User: The target is a bacterial adenine phosphoribosyltransferase, and the starting design is a 66-residue minibinder.

Target: MDYSKYIGVTPDFPKKGISFKDISPLLRNPEAFRACIKEMAQKAKKFNPTVLCGPESRAFIFGAALAYEMGIGFVMARKAGKLPGVTFKTTYQLEYGTATLEVPAASFKSGDRVLMIDDLMATGGSFAALKSLIESAGGTPVGALCFINLKELHGEKAFNLPFESLIDLSDN

Starting design: SRFKLSPGNQVELVNRVPDPERKDAPNGIAEYRVTVTRNEDGSLTLTPLSEESARANRPEFEAILQ

Predicted complex (target, then binder):
Amino acid sequence: MDYSKYIGVTPDFPKKGISFKDISPLLRNPEAFRACIKEMAQKAKKFNPTVLCGPESRAFIFGAALAYEMGIGFVMARKAGKLPGVTFKTTYQLEYGTATLEVPAASFKSGDRVLMIDDLMATGGSFAALKSLIESAGGTPVGALCFINLKELHGEKAFNLPFESLIDLSDN
Amino acid sequence: SRFKLSPGNQVELVNRVPDPERKDAPNGIAEYRVTVTRNEDGSLTLTPLSEESARANRPEFEAILQ
Repeated sequence: MDYSKYIGVTPDFPKKGISFKDISPLLRNPEAFRACIKEMAQKAKKFNPTVLCGPESRAFIFGAALAYEMGIGFVMARKAGKLPGVTFKTTYQLEYGTATLEVPAASFKSGDRVLMIDDLMATGGSFAALKSLIESAGGTPVGALCFINLKELHGEKAFNLPFESLIDLSDN
Repeated sequence: SRFKLSPGNQVELVNRVPDPERKDAPNGIAEYRVTVTRNEDGSLTLTPLSEESARANRPEFEAILQ
């Protein structure tokens, strides 16, 4: 299936120089979304994961659907202030500031093989931060899987783990 | 869960709980923060990130780190 037909592109959004990739048409099309999840689940099997983990927010869509398809669990890495109780926290740099991700302290058990999930990979900064967070929380990150890879940015170099994507798109 | 942290590295733990004694806490929800460092001898050092964190919440953090 040509998934690029279901991805909108908005230039210079949310700021100049960014080409926003809009997954809303994919999510609204039941055949395309179902096919996307089944194909991503096949790619995920290569990592032999026991659990998936993805950052807030768009990753939750793919992570939850994949976890259901695969019959395993999903851990939400949330922005600061969204989780009660004890959490592990990491802070990472963005172009215009910092961001945080947190997971509940009891998210992972010994021997958990964690596949990191996102909708889109750009520079790999989110995956690098998520890798560190998973390690701190007692999980073993085994790789990353995304729907869209902006291949020109070479984001897989940011976290030094096996990486798969479903489609490649231009950063432009 | 088995906490893992290599010697010389650090991680932040946060605990967000209701605390009616903290009048300055938004909506009565207090945030207690520590940095955890694994020392070269394998022991852990918890460094509070506020005065309130220094006085509270060590048992909850220590339970997670066991």

How does this design sit on the target?

Reply: The predictions leave its position uncertain. Every structure here is computed, and each verdict rests on a predicted interface score rather than a measured affinity. Each round makes replacements in the template, meaning the best design so far.

User: Round one makes E12Q, L13F and N15G in the binder's first strand. What happens?

Reply: The set is computed to be unfavorable. It removes a charge, enlarges a hydrophobic side chain and introduces a flexible glycine. Neither version docks convincingly, so no contacts explain the difference.

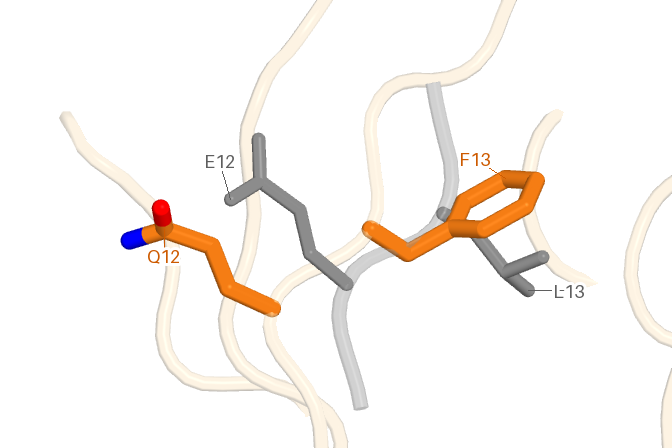
L13F and E12Q, with the old binder overlaid on the new pose and no target residue close enough to draw; close-ups show old side chains in gray, new ones in orange and target residues in blue. Dashes in these pictures mark polar contacts in a single prediction; the text goes by what most predictions agree on, which may be fewer bonds.

User: What about V14P and N15K in that strand, with E60D in the helix?

Reply: This variant underperforms in silico and is still unplaced. Proline lacks the backbone NH used in strand pairing, a possible cost, though its effect is not isolated.

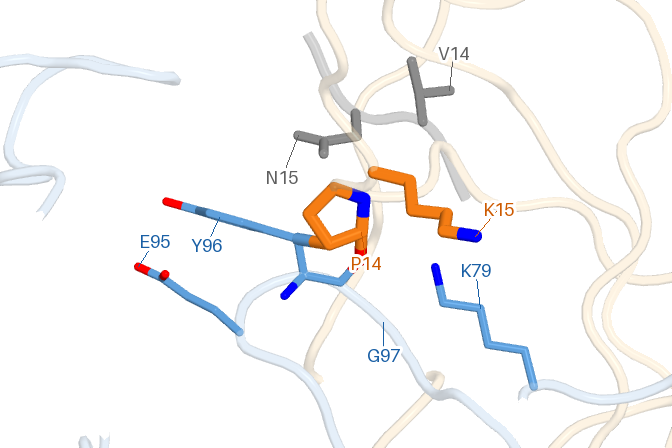
V14P and N15K with target Lys79, Glu95, Tyr96 and Gly97, the old binder overlaid on the new pose.

User: Round three combines F3W in the opening loop with E12Y and R16I.

Reply: Predicted binding is reduced. A larger ring and two charged residues exchanged for greasier ones bring no reliable interface.

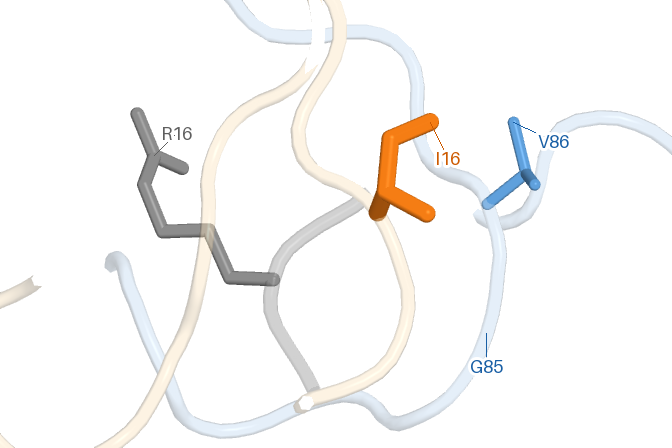
R16I with target Gly85 and Val86, the old binder overlaid on the new pose.

User: And L13F, N15R and R16K, all in the first strand?

Reply: They are inferior by the score. The strand gains bulk and positive charge, but its position on the target stays unresolved.

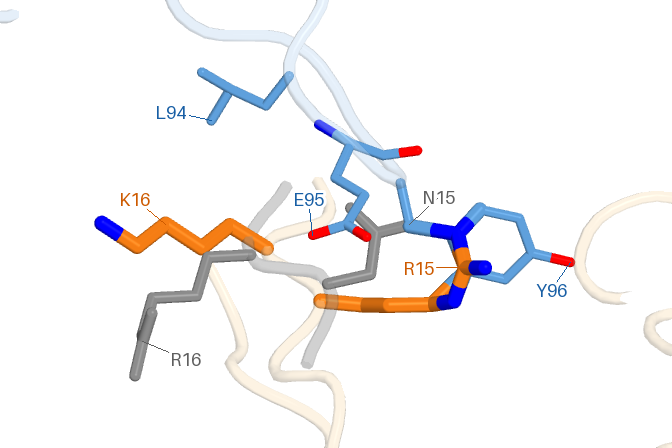
R16K and N15R with target Leu94, Glu95 and Tyr96, the old binder overlaid on the new pose.

User: How do K4L, V11Q and R33K fare?

Reply: Together they are predicted to be harmful. The loop loses a charge, the first strand loses a branched hydrophobic residue, and the second strand swaps one base for another. No dependable contacts tell us which matters.

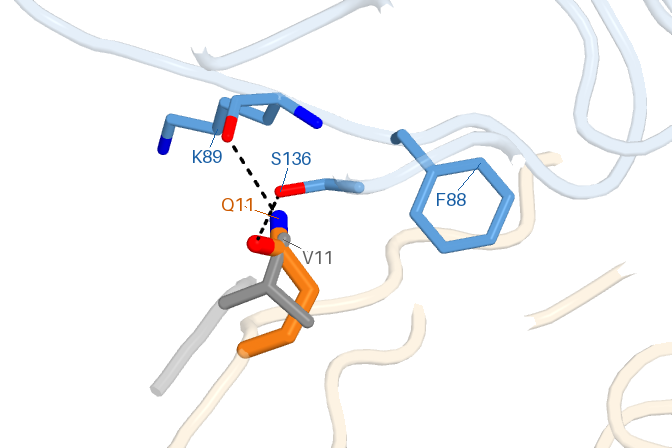
V11Q with target Phe88, Lys89 and Ser136.

User: Round six brings S1D, F3L and V11K.

Reply: It underperforms in silico, again with uncertain placement. Both variants that make binder Val11 polar fall behind, hinting that its hydrophobic character is useful, although each carries other replacements.

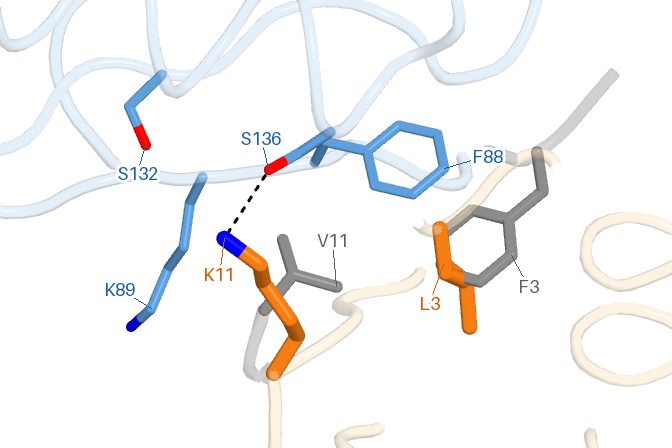
V11K and F3L with target Phe88, Lys89, Ser132 and Ser136.

User: What follows from L13A, V14I and R16E?

Reply: The combination is computed to be unfavorable. It trims one strand residue, enlarges the next and reverses the charge at binder position 16, without yielding a trustworthy complex.

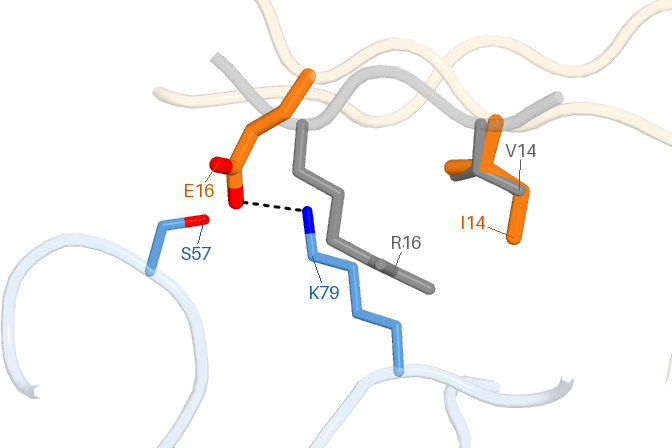
R16E and V14I with target Ser57 and Lys79, the old binder overlaid on the new pose.

User: What does E12G do alone?

Reply: It reduces predicted binding. There are no reliable contacts to compare, but glycine generally forms strands poorly, so a loosened backbone is one plausible reason.

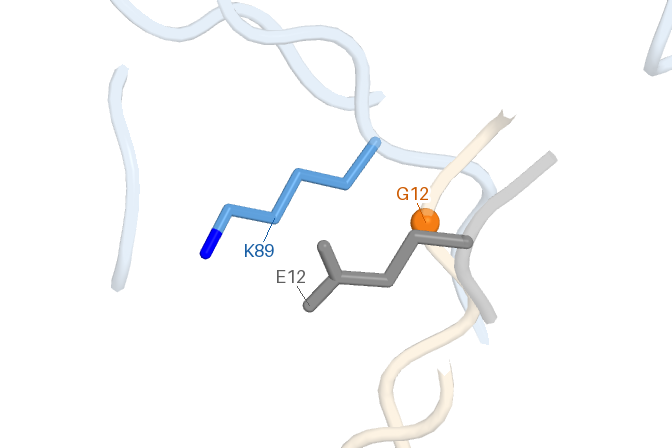
E12G with target Lys89.

User: And L13F alone?

Reply: That replacement is inferior by the score, and the binder remains unplaced. Leucine is preferred to the larger ring here, for reasons the structures do not reveal.

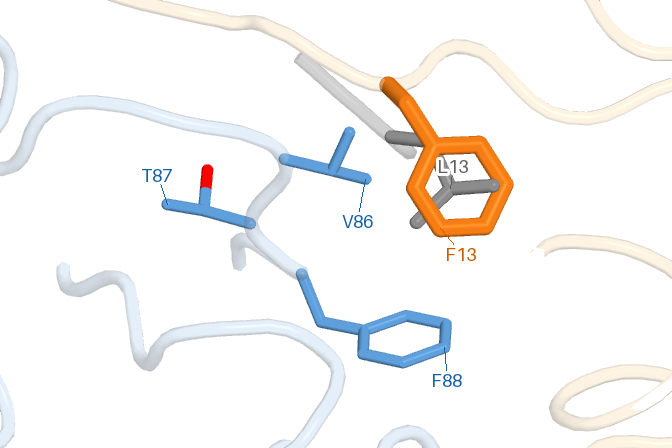
L13F with target Val86, Thr87 and Phe88.

User: Round ten tries K4R, E12K and R16L.

Reply: The trio is predicted to be harmful, so the starting design remains the template. The loop keeps its charge while the strand's charges are rearranged, and no credible docking results.

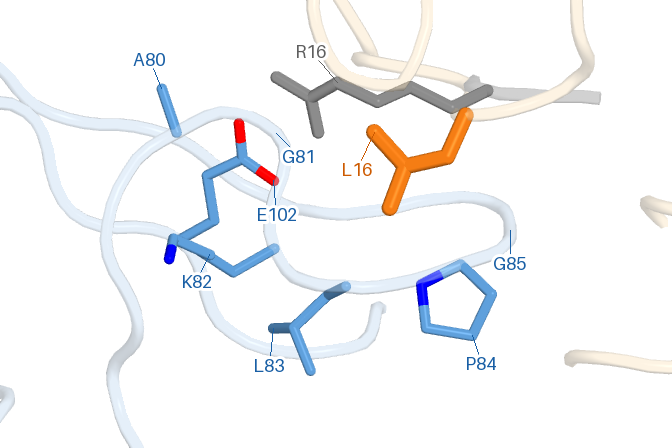
R16L with target residues Ala80 through Gly85 and Glu102.

User: What about N15K in the first strand, with E40L and L49E in loops?

Reply: This design outperforms in silico and becomes the template, with all three replacements carried forward. The binder now has a definite position, where its Lys15 rests against target Val86. Lysine's long hydrocarbon stem can cover a small hydrophobic side chain better than asparagine can.

Binder Leu40 and Glu49 make no lasting contact with the target, yet they could influence the fold. N15K also appears in the unfavorable second round, so it cannot take the credit alone.

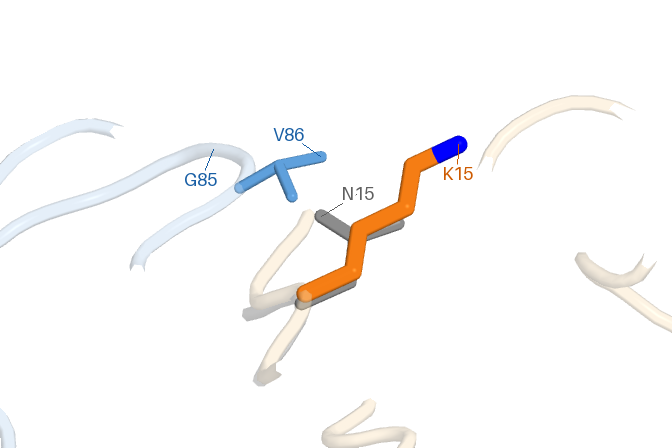
N15K with target Gly85 and Val86.

User: Round twelve applies S1Y, E12M and K15G to that template.

Reply: Predicted binding is sharply reduced, and the placement becomes uncertain again. In the template, binder Ser1 only grazes target Phe108, Ala137 and Gly138. Binder Glu12 lies against target Lys89 and hydrogen bonds with it backbone to backbone, while binder Lys15 covers target Val86.

Methionine could still make that backbone bond, but it lacks a negative charge to complement the lysine. Glycine removes the side-chain packing and may loosen the strand. Either could contribute, as could the bulky tyrosine, and none is kept.

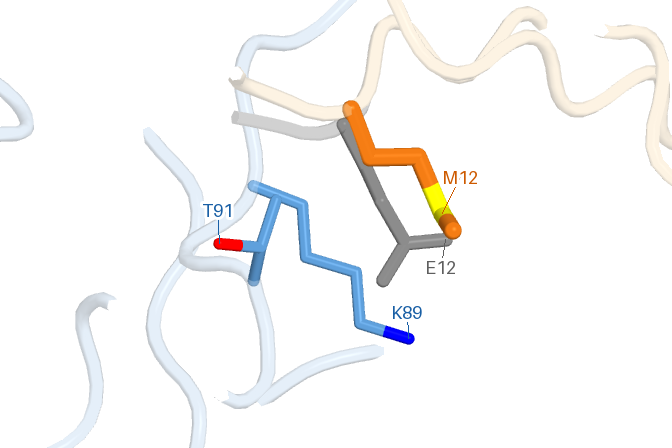
E12M with target Lys89 and Thr91.

User: What does F61M, in the binder's helix, do by itself?

Reply: It is far superior by the score and enters the template. Binder Phe61 only brushes target Val86, and Met61 has no steady contact at all, so the benefit appears indirect.

The binder's opening loop gains contacts: Lys4 hydrogen bonds to target Thr140, Leu5 settles against target Ser132, and the Ser6 backbone bonds to target Glu135. Meanwhile, packing is lost between binder Val11 and target Ser136, binder Arg16 and target Gly81, and binder Ile64 and target Val86. Exchanging a rigid ring for a flexible chain may let the binder seat itself differently.

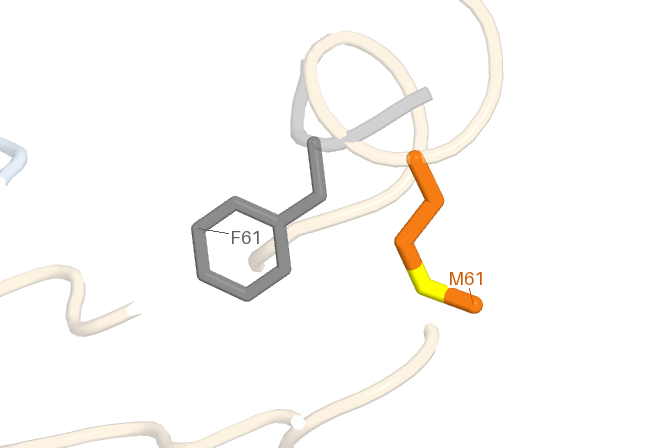
F61M, with the old binder overlaid on the new pose and no target residue close enough to draw.

User: Round fourteen makes N9E in the first strand, with T37E and N39H in the second.

Reply: They are computed to be strongly unfavorable, and the docking is no longer reliable. Binder Asn9 has only a glancing contact with target Ser132 in the template, and binder Thr37 and Asn39 have no steady ones. Such sparse contacts do not explain the drop. The added negative charge or a disturbed binder sheet might be responsible.

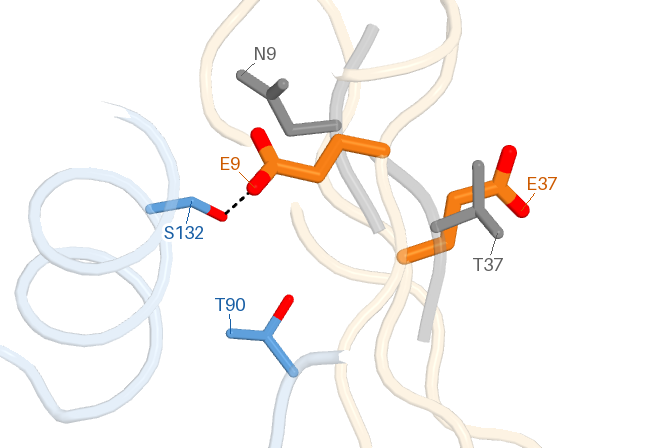
N9E and T37E with target Thr90 and Ser132.

User: How about Q10R and V36I in the strands, with N57L in the helix?

Reply: Predicted binding is improved, and all three join the template. Binder Arg10 skims target Thr90, just as glutamine does. Binder Ile36 and Leu57 now lightly touch target Phe88 and Val86 respectively, where the old residues make no persistent contact. Extra hydrocarbon plausibly suits these two hydrophobic side chains, though no replacement is tested separately.

The opening loop rearranges too. Binder Arg2 gains a hydrogen bond to the target Gly138 backbone, while the three loop contacts gained with F61M disappear, so those seem dispensable. Binder Arg16 also comes near target Lys89, a potentially repulsive pairing that the design tolerates.

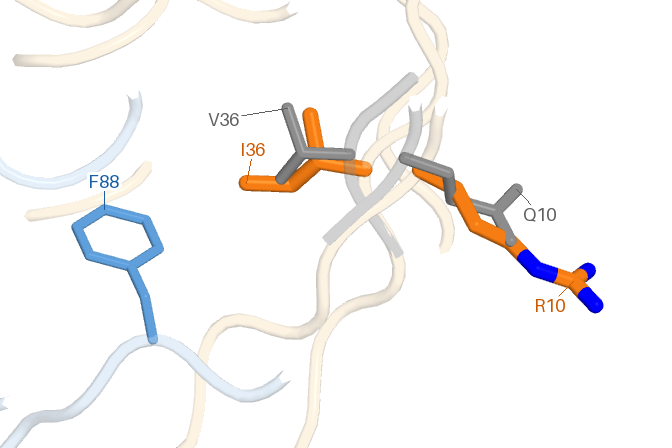
Q10R and V36I with target Phe88.

User: What happens with F3L in the opening loop, R16K in the first strand and S53A in the helix?

Reply: The variant underperforms in silico by a wide margin. Binder Leu3 touches target Phe88 and Ser136 as Phe3 does, and binder position 53 stays out of steady contact.

Binder Lys16 retains arginine's salt bridge to target Glu102 and its bonds to the backbones of target Leu83 and Gly85. It trades packing on target Gly81 for Pro84, adds a bond to target Thr87 and avoids the like charge of target Lys89, which gains a salt bridge with binder Glu12.

However, binder Arg2 loses its packing on target Ser110, and binder Lys4 loses its backbone bond to target Ser136. The smaller leucine may anchor the loop less well, or lysine may be a poor substitute for arginine's broad, flat tip. The simultaneous replacements leave the cause open.

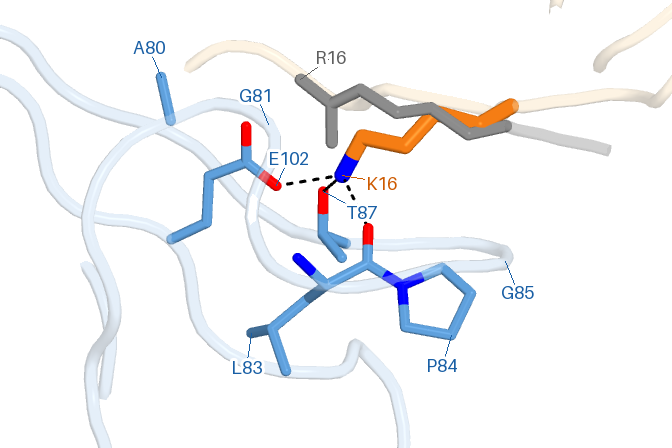
R16K with target Gly81, Leu83, Pro84, Gly85, Thr87 and Glu102.

User: Which design is best overall?

Reply: The template from round fifteen, carrying Q10R, N15K, V36I, E40L, L49E, N57L and F61M. It is far superior to the start by the score, and its interface is predicted with confidence.

Final design: SRFKLSPGNRVELVKRVPDPERKDAPNGIAEYRVTITRNLDGSLTLTPESEESARALRPEMEAILQ

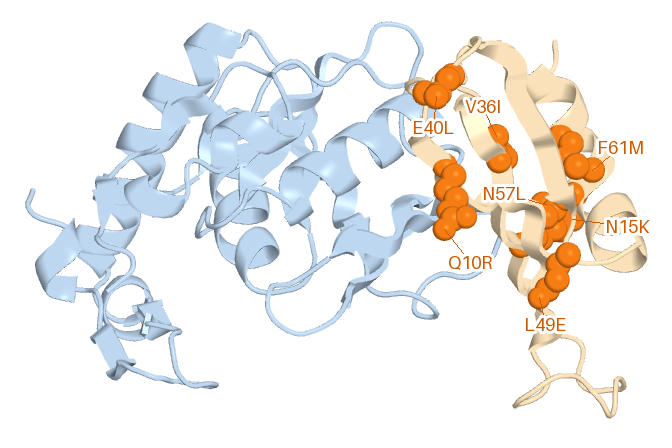
The whole final complex, with the target in pale blue, the binder in pale orange and side chains differing from the start as orange spheres.

User: What does this target want from a binder?

Reply: The predictions favor a strand laid alongside the target's own, with binder Glu12, Val14 and Arg16 pairing through their backbones with target Lys89, Thr87 and Gly85. Target Phe88 takes hydrophobic cover from binder Phe3, Val11, Leu13 and Ile64, while target Val86 meets the long side chains of binder Lys15 and Glu60. Arginine at binder position 16 reaches target Glu102 and the backbone of Leu83.

The binder's opening loop supplies a further anchor, with Arg2 at target Ser110 and Gly138, and the Lys4 backbone bonded to target Glu135 and Ser136. Away from the direct contacts, methionine is favored over phenylalanine at binder position 61.

The predictions discourage glycine at binder position 12 and phenylalanine at 13, each unfavorable alone in the starting design. With less certainty, because these come in combinations, they argue against glycine or proline elsewhere in that strand, polar residues at 11, and replacing Phe3 or Arg16, even with similar side chains.